Fitting an antibody to the strands and helices of MLP328

This site on MLP-like protein 328 (MLP328), from Arabidopsis thaliana, poses a mixed chemical problem. Its strands present hydrophobic side chains among polar groups, and the neighboring helices carry acids and histidines. An antibody has to cover the greasy parts while replacing the hydrogen bonds that the polar parts would otherwise make with water.

The target: MATSGTYVTEVPLKGSAEKHYKRWRSENHLFPDAIGHHIQGVTIHDGEWDSHGAIKIWNYTCDGKPEVFKERREIDDENMAVTFRGLEGHVMEQLKVYDVIFQFIQKSPDDIICKITMIWEKQNDDMPEPSNYMKFVKSLAADMDDHVLKA

The starting antibody Fv: VH: EVQLVQSGAEVKKPGSSVKVSCKASGYEFRKYAIGWVRQAPGQGLEWMGWIIPIFGTAQYAQKFQGRVTITADESTTTAYMELSGLTSDDTAVYYCARYGSTRWAMDVWGQGTTVTVSS VL: EIVLTQSPDFQSVTPKEKVTITCRASQSIYKELHWYQQKPDQPPKLLIKYASQSFSGVPSRFSGSGSGTDFTLTINGLEAEDAGTYYCHQSSRLPPTFGPGTKVDIK

Modelled complex:
Amino acid sequence: MATSGTYVTEVPLKGSAEKHYKRWRSENHLFPDAIGHHIQGVTIHDGEWDSHGAIKIWNYTCDGKPEVFKERREIDDENMAVTFRGLEGHVMEQLKVYDVIFQFIQKSPDDIICKITMIWEKQNDDMPEPSNYMKFVKSLAADMDDHVLKA
Amino acid sequence: EVQLVQSGAEVKKPGSSVKVSCKASGYEFRKYAIGWVRQAPGQGLEWMGWIIPIFGTAQYAQKFQGRVTITADESTTTAYMELSGLTSDDTAVYYCARYGSTRWAMDVWGQGTTVTVSS
Amino acid sequence: EIVLTQSPDFQSVTPKEKVTITCRASQSIYKELHWYQQKPDQPPKLLIKYASQSFSGVPSRFSGSGSGTDFTLTINGLEAEDAGTYYCHQSSRLPPTFGPGTKVDIK
Repeated sequence: MATSGTYVTEVPLKGSAEKHYKRWRSENHLFPDAIGHHIQGVTIHDGEWDSHGAIKIWNYTCDGKPEVFKERREIDDENMAVTFRGLEGHVMEQLKVYDVIFQFIQKSPDDIICKITMIWEKQNDDMPEPSNYMKFVKSLAADMDDHVLKA
Repeated sequence: EVQLVQSGAEVKKPGSSVKVSCKASGYEFRKYAIGWVRQAPGQGLEWMGWIIPIFGTAQYAQKFQGRVTITADESTTTAYMELSGLTSDDTAVYYCARYGSTRWAMDVWGQGTTVTVSS
Repeated sequence: EIVLTQSPDFQSVTPKEKVTITCRASQSIYKELHWYQQKPDQPPKLLIKYASQSFSGVPSRFSGSGSGTDFTLTINGLEAEDAGTYYCHQSSRLPPTFGPGTKVDIK
């Protein structure tokens, strides 16, 4: 019975790794318009849209239920990776550690993968593993693909 | 049906405090932010602060920092706003409002609580 | 903090005519702008969210447009019940802020 763990998955995407990375790194204000059935709002609590260490509050729907989430992000431009470190929210009642890393890797001129790494630890042994949140973040990456391509 | 019902009007003396309640019903209280907005007579809307009950902490507009305390009680689904050191400039209608799950707009408002500060 | 301005401060309008209210932000707020109507002695009511999305139950004569720094609320065919004050509100960054309001009267 695992009380902590790491999920890793890869989501195939199209186009430019730099454009996908920019969207997740700097352009979260576009999420409600691009994938509004998942993400209904994002607001800056501290910092700027594109700042390392910025804190943002997300309003989203997971498994048909509205949730709120506060995160601090870390930006790694060398690896085209952004980490969302969980601070507060519905997910933090289930998990005491919830860090999600989105890394964008160019495989060929038009083929990319988004490598999603979720580092987690349960609040207690009675909590479920966060497979539903991994499914959710995979859907975000997959559904964002078309909007980035058309931009 | 989603409702916010506020406590009644208050008349206060300068230097005192007021605590306004906002009873929420018809939704999952702990997941939605509640903001506090005031409106002085003949004036516009002024954001005072908010609380998201699941976070357990409030954020305040700089103007009110140090004088306002916003809290939430999940067991009674009630939010509170307490403003201390009252002056005549604090005479206003005080509203609570819920931030909806759609685009951080304030989709449900309380009826307002008139606070009058006079000697 | 983001300053919102509104224009005009006041309009007196003949019924059935078009009302146009503008809101300008001191920096880009993208589409994170909302419109409220307030009638005398009543709380504000949400009309338009996310620049252009009508809230439930709002008459079709109300519409919103804009992005970035410039936004418009339009009442296409003013009715007597529409008299009141209209406020814009940004949610792009904390603290959220309101415009100063535009009062609309029936001529």

Numbering is sequential along each chain, and antibody residues are marked VH or VL. Every structure and binding effect here is a computer prediction rather than a measurement. Each mutant is built from and compared with the reference, the best design so far.

Q: What comes of swapping VL Y to H at position 30 and VL P to E at position 96?

A: The pair is predicted to be very damaging. VL Y30 originally rests against target H29 and W49, while VL P96 has no steady contact. The mutant cannot be placed reliably on the target, so contacts cannot say which swap is responsible.

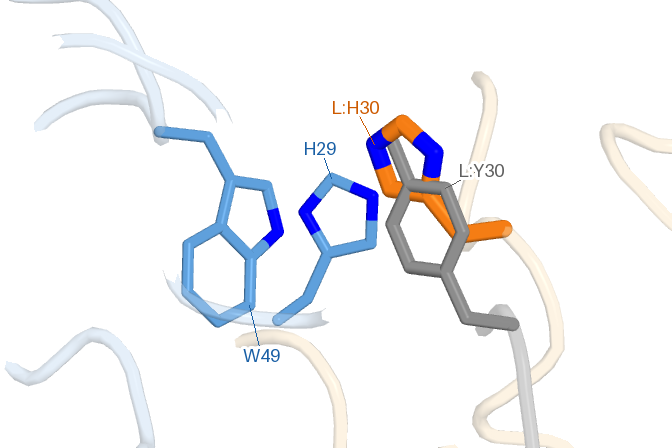
VL Y to H at position 30 beside target H29 and W49, with the old side chain gray, the new one orange and target residues blue. Each close-up shows one of several predicted models, with close polar atoms joined by dashes; some don't hold up in repeat predictions, and the text doesn't count them.

Q: How about VH S to P at position 101 with VL P to Y at position 96?

A: The calculation strongly favors this mutant, which becomes the reference. VL Y96 lies against target T43 and hydrogen bonds to it. VH position 101 gives up a backbone hydrogen bond to target N59 and contact with P66, only grazing Q40 and N59, but VH K31 picks up both partners. Proline may help by stiffening CDR-H3, though neither swap can take sole credit.

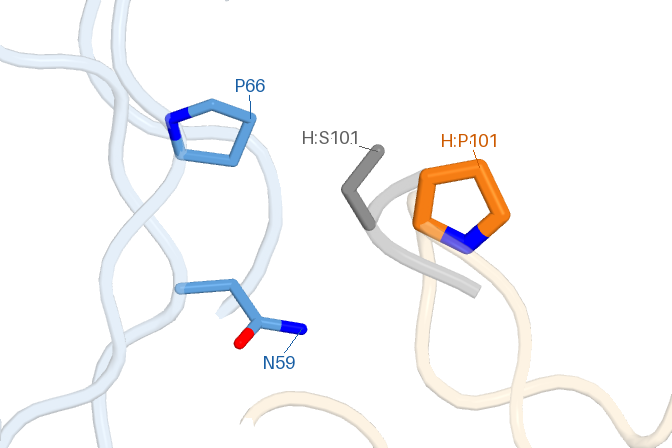
VH S to P at position 101, with target N59 and P66.

Q: What if VH P to S at position 101 accompanies VL K to F at position 31?

A: This is strongly disfavored by the calculation. VL K31 forms a salt bridge with target D33, which phenylalanine cannot do. That loss may matter, but there is no trustworthy model of the new interface.

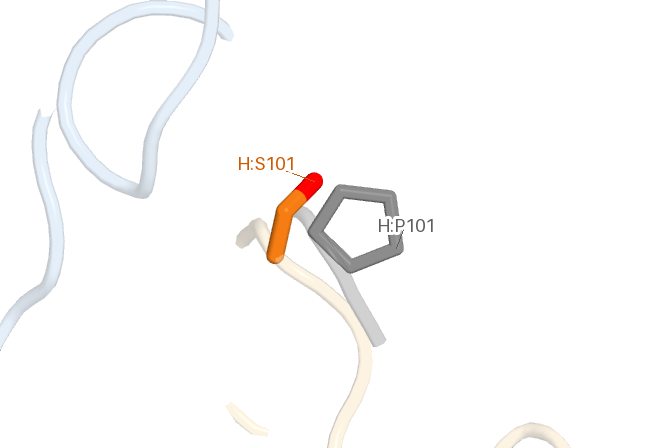
VH P to S at position 101, with the old binder laid onto the new pose.

Q: And VH P to S at position 101 with VL Y to I at position 50?

A: Severe damage is predicted. VL Y50 touches target D33 and hydrogen bonds to it, whereas isoleucine has no side-chain donor. The mutant's placement is again too uncertain to interpret.

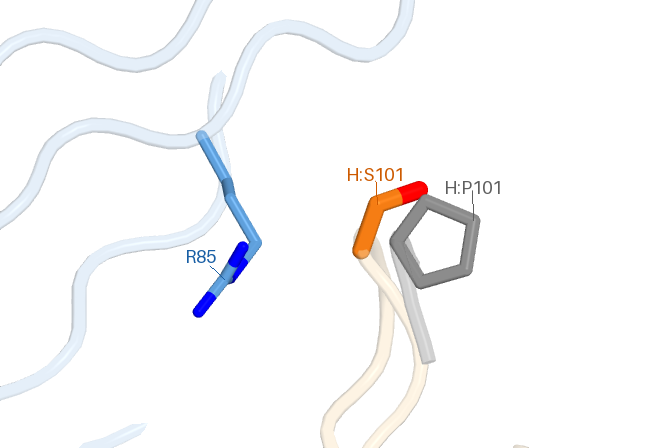
VH P to S at position 101, with target R85 and the old binder overlaid on the new pose.

Q: How does VH P to S at position 101 fare with VL Y to K at position 30?

A: It too is heavily disfavored by the calculation, and the reference stays. The swap removes a VL tyrosine that contacts target H29 and L30 and hydrogen bonds to D33, and no dependable pose emerges. Serine at VH position 101 is the common suspect in these three mutants, but each also loses a side chain that engages target D33.

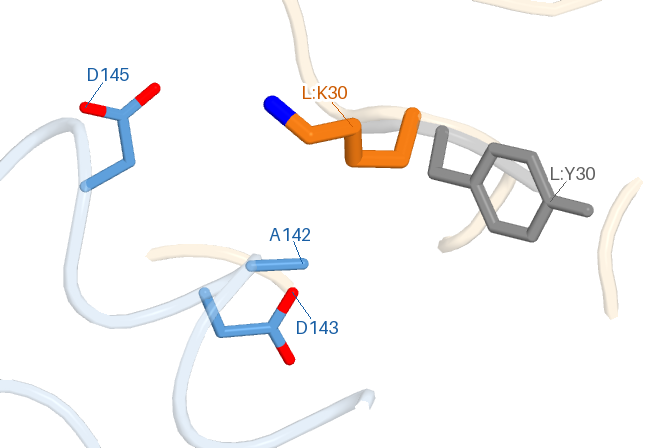
VL Y to K at position 30, with target A142, D143 and D145 and the old binder overlaid on the new pose.

Q: What follows from VH Q to S at position 59 and VL Y to R at position 30?

A: The combination is predicted to be damaging. VH S59 keeps glutamine's hydrogen bond to target H45 but loses its packing. VL R30 touches target H29 and W49, dropping the L30 contact and D33 hydrogen bond, and the VL K31 salt bridge also disappears. Extra positive charge near an acid does not guarantee an extra ion pair.

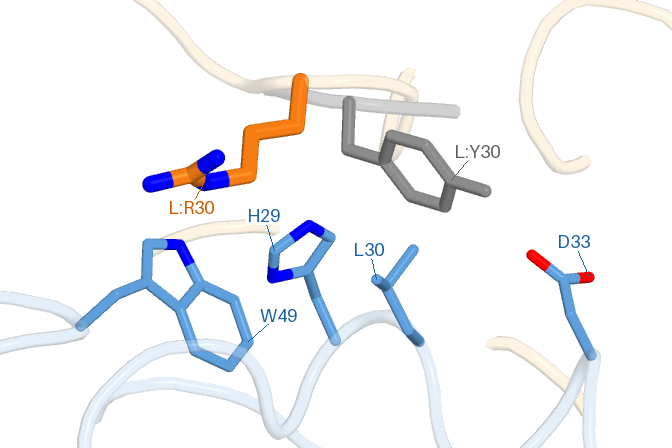
VL Y to R at position 30, with target H29, L30, D33 and W49.

Q: What about VH Q to D at position 59 and VL E to Y at position 32?

A: This pair is predicted to be advantageous, and both swaps enter the reference. VH D59 retains the hydrogen bond to target H45. Where VL E32 only brushed target H29 and V42, tyrosine settles against H29 and hydrogen bonds to the V42 backbone. Filling that space is a plausible source of the gain, although the swaps are not tested apart.

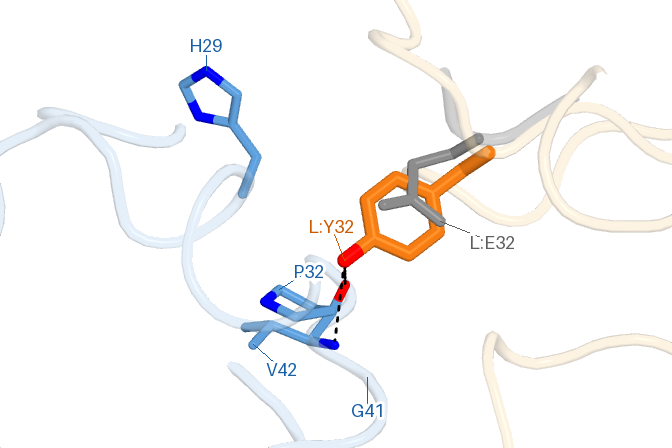
VL E to Y at position 32, with target H29, P32, G41 and V42.

Q: What does VH K to L at position 31 do?

A: It is predicted to be tolerated, with no clear gain, and is not kept. In the current reference the lysine leans on target H90, while leucine instead meets P66, E67 and V68. The trade appears roughly even.

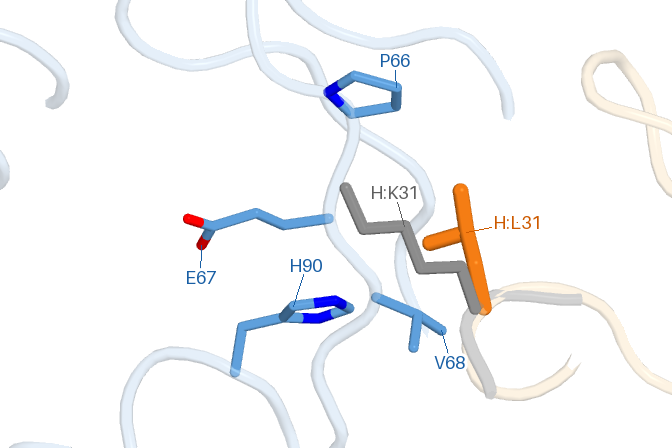
VH K to L at position 31, with target P66, E67, V68 and H90.

Q: And VH R to L at position 103?

A: The calculation is indifferent, so arginine stays. Leucine loses the side-chain hydrogen bond to the target Q40 backbone, but preserves the backbone-to-backbone bond there and the contact with P32. The charge seems dispensable.

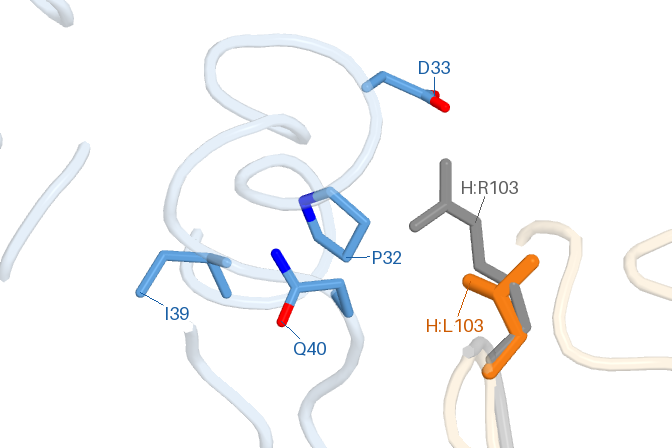
VH R to L at position 103, with target P32, D33, I39 and Q40.

Q: What is the effect of VH K to E at position 31?

A: The swap is predicted to be neutral, leaving the reference unchanged. Glutamate rests on target H90 just as lysine does, suggesting that this contact depends little on the sign of the charge.

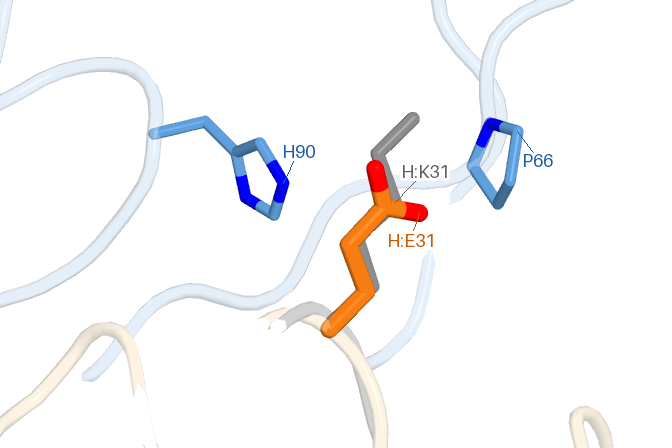
VH K to E at position 31, with target P66 and H90.

Q: How does VH K to T at position 31 compare?

A: It is slightly favored by the calculation and is carried forward. Threonine keeps the contact with target H90, adds a hydrogen bond to it and also touches P66. Its short side chain offers both a hydroxyl and a methyl, which may explain the small edge.

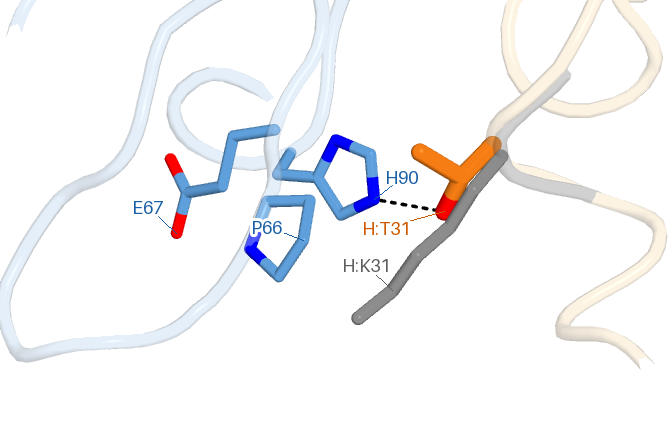
VH K to T at position 31, with target P66, E67 and H90.

Q: What happens with VH P to H at position 101 and VL S to L at position 92?

A: Together they are predicted to be tolerated, but the reference holds. Unlike proline, VH H101 hydrogen bonds with target Q40, N59 and Y60 and reaches P66 and E67. VL L92 keeps serine's backbone bonds and adds contact with target W49. Meanwhile VL Y30 loses its L30 contact and D33 hydrogen bond, perhaps offsetting these gains.

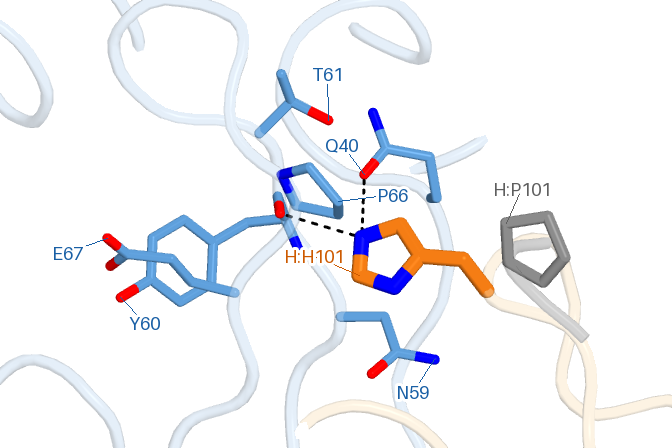
VH P to H at position 101, with target Q40, N59, Y60, T61, P66 and E67.

Q: What about VH R to T at position 103 with VL Y to T at position 96?

A: Little change is predicted, and neither swap is kept. VH T103 retains only the backbone pairing with target Q40, and VL T96 loses tyrosine's hold on T43. New packing by VH T31, I54 and D59 may compensate. In this setting, at least, VL Y96 appears not to be essential.

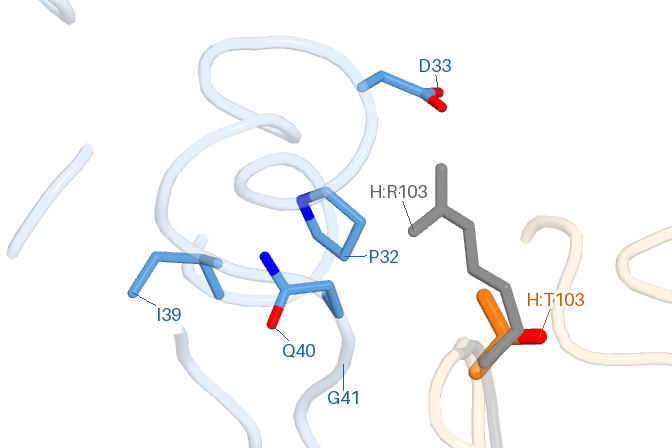
VH R to T at position 103, with target P32, D33, I39, Q40 and G41.

Q: What results from VH R to N at position 30 and VH W to T at position 104?

A: The calculation disfavors this mutant. VH N30 loses the salt bridge to target E93. VH W104 spans target G41, V42, T43, I57 and N59, whereas threonine scarcely reaches N59. Either loss, or both, could explain the result.

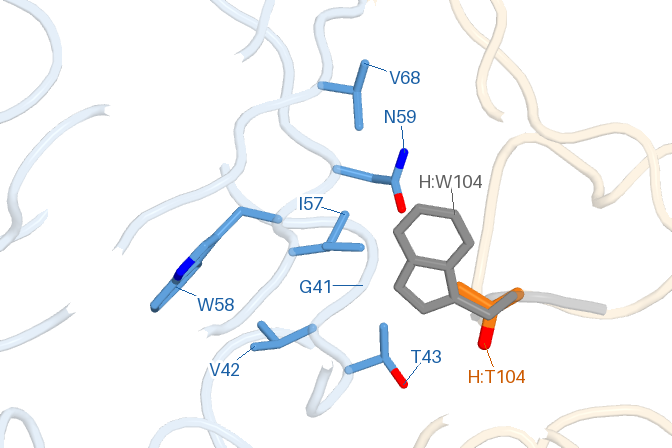
VH W to T at position 104, with target G41, V42, T43, I57, W58, N59 and V68.

The best design is predicted to be far better than the start. In VH it carries K to T at position 31, Q to D at position 59 and S to P at position 101. In VL it carries E to Y at position 32 and P to Y at position 96.

Its sequence: VH: EVQLVQSGAEVKKPGSSVKVSCKASGYEFRTYAIGWVRQAPGQGLEWMGWIIPIFGTADYAQKFQGRVTITADESTTTAYMELSGLTSDDTAVYYCARYGPTRWAMDVWGQGTTVTVSS VL: EIVLTQSPDFQSVTPKEKVTITCRASQSIYKYLHWYQQKPDQPPKLLIKYASQSFSGVPSRFSGSGSGTDFTLTINGLEAEDAGTYYCHQSSRLPYTFGPGTKVDIK

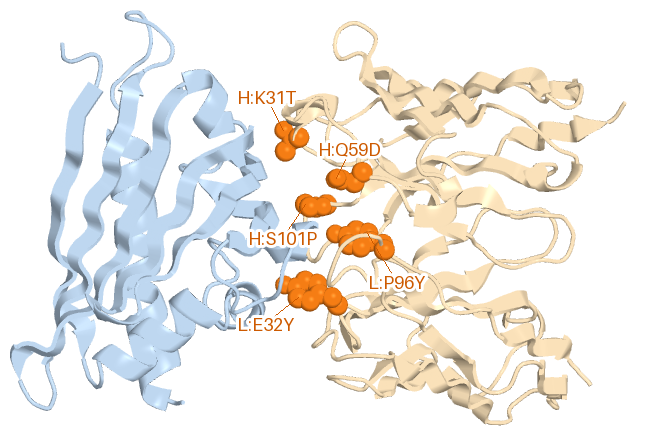
The whole final complex, with the target pale blue, the binder pale orange and side chains that differ from the start as orange spheres.

Against this target, the predictions favor large hydrophobic side chains over the strands, with VH F55 and W104 covering the area around target I57. Nearby, they favor a positive VH R30 opposite target E93 and, mildly, a small hydroxyl-bearing VH T31 beside H90. Around target H29 and D33, the preferred arrangement is tyrosine at VL positions 30, 32 and 50, with lysine at VL position 31.

Backbone hydrogen bonds tie VL positions 91, 92 and 94 to target T43 and I44, and VH position 103 to Q40, which may be why VL 92 and VH 103 accept other side chains. The best-ranked designs also have aspartate at VH 59 bonding to target H45, and proline or histidine at VH 101. On the evidence of paired swaps only, the predictions argue against serine at VH 101, glutamate at VL 96, replacing VL Y30, K31 or Y50, and giving up VH R30 and W104 together.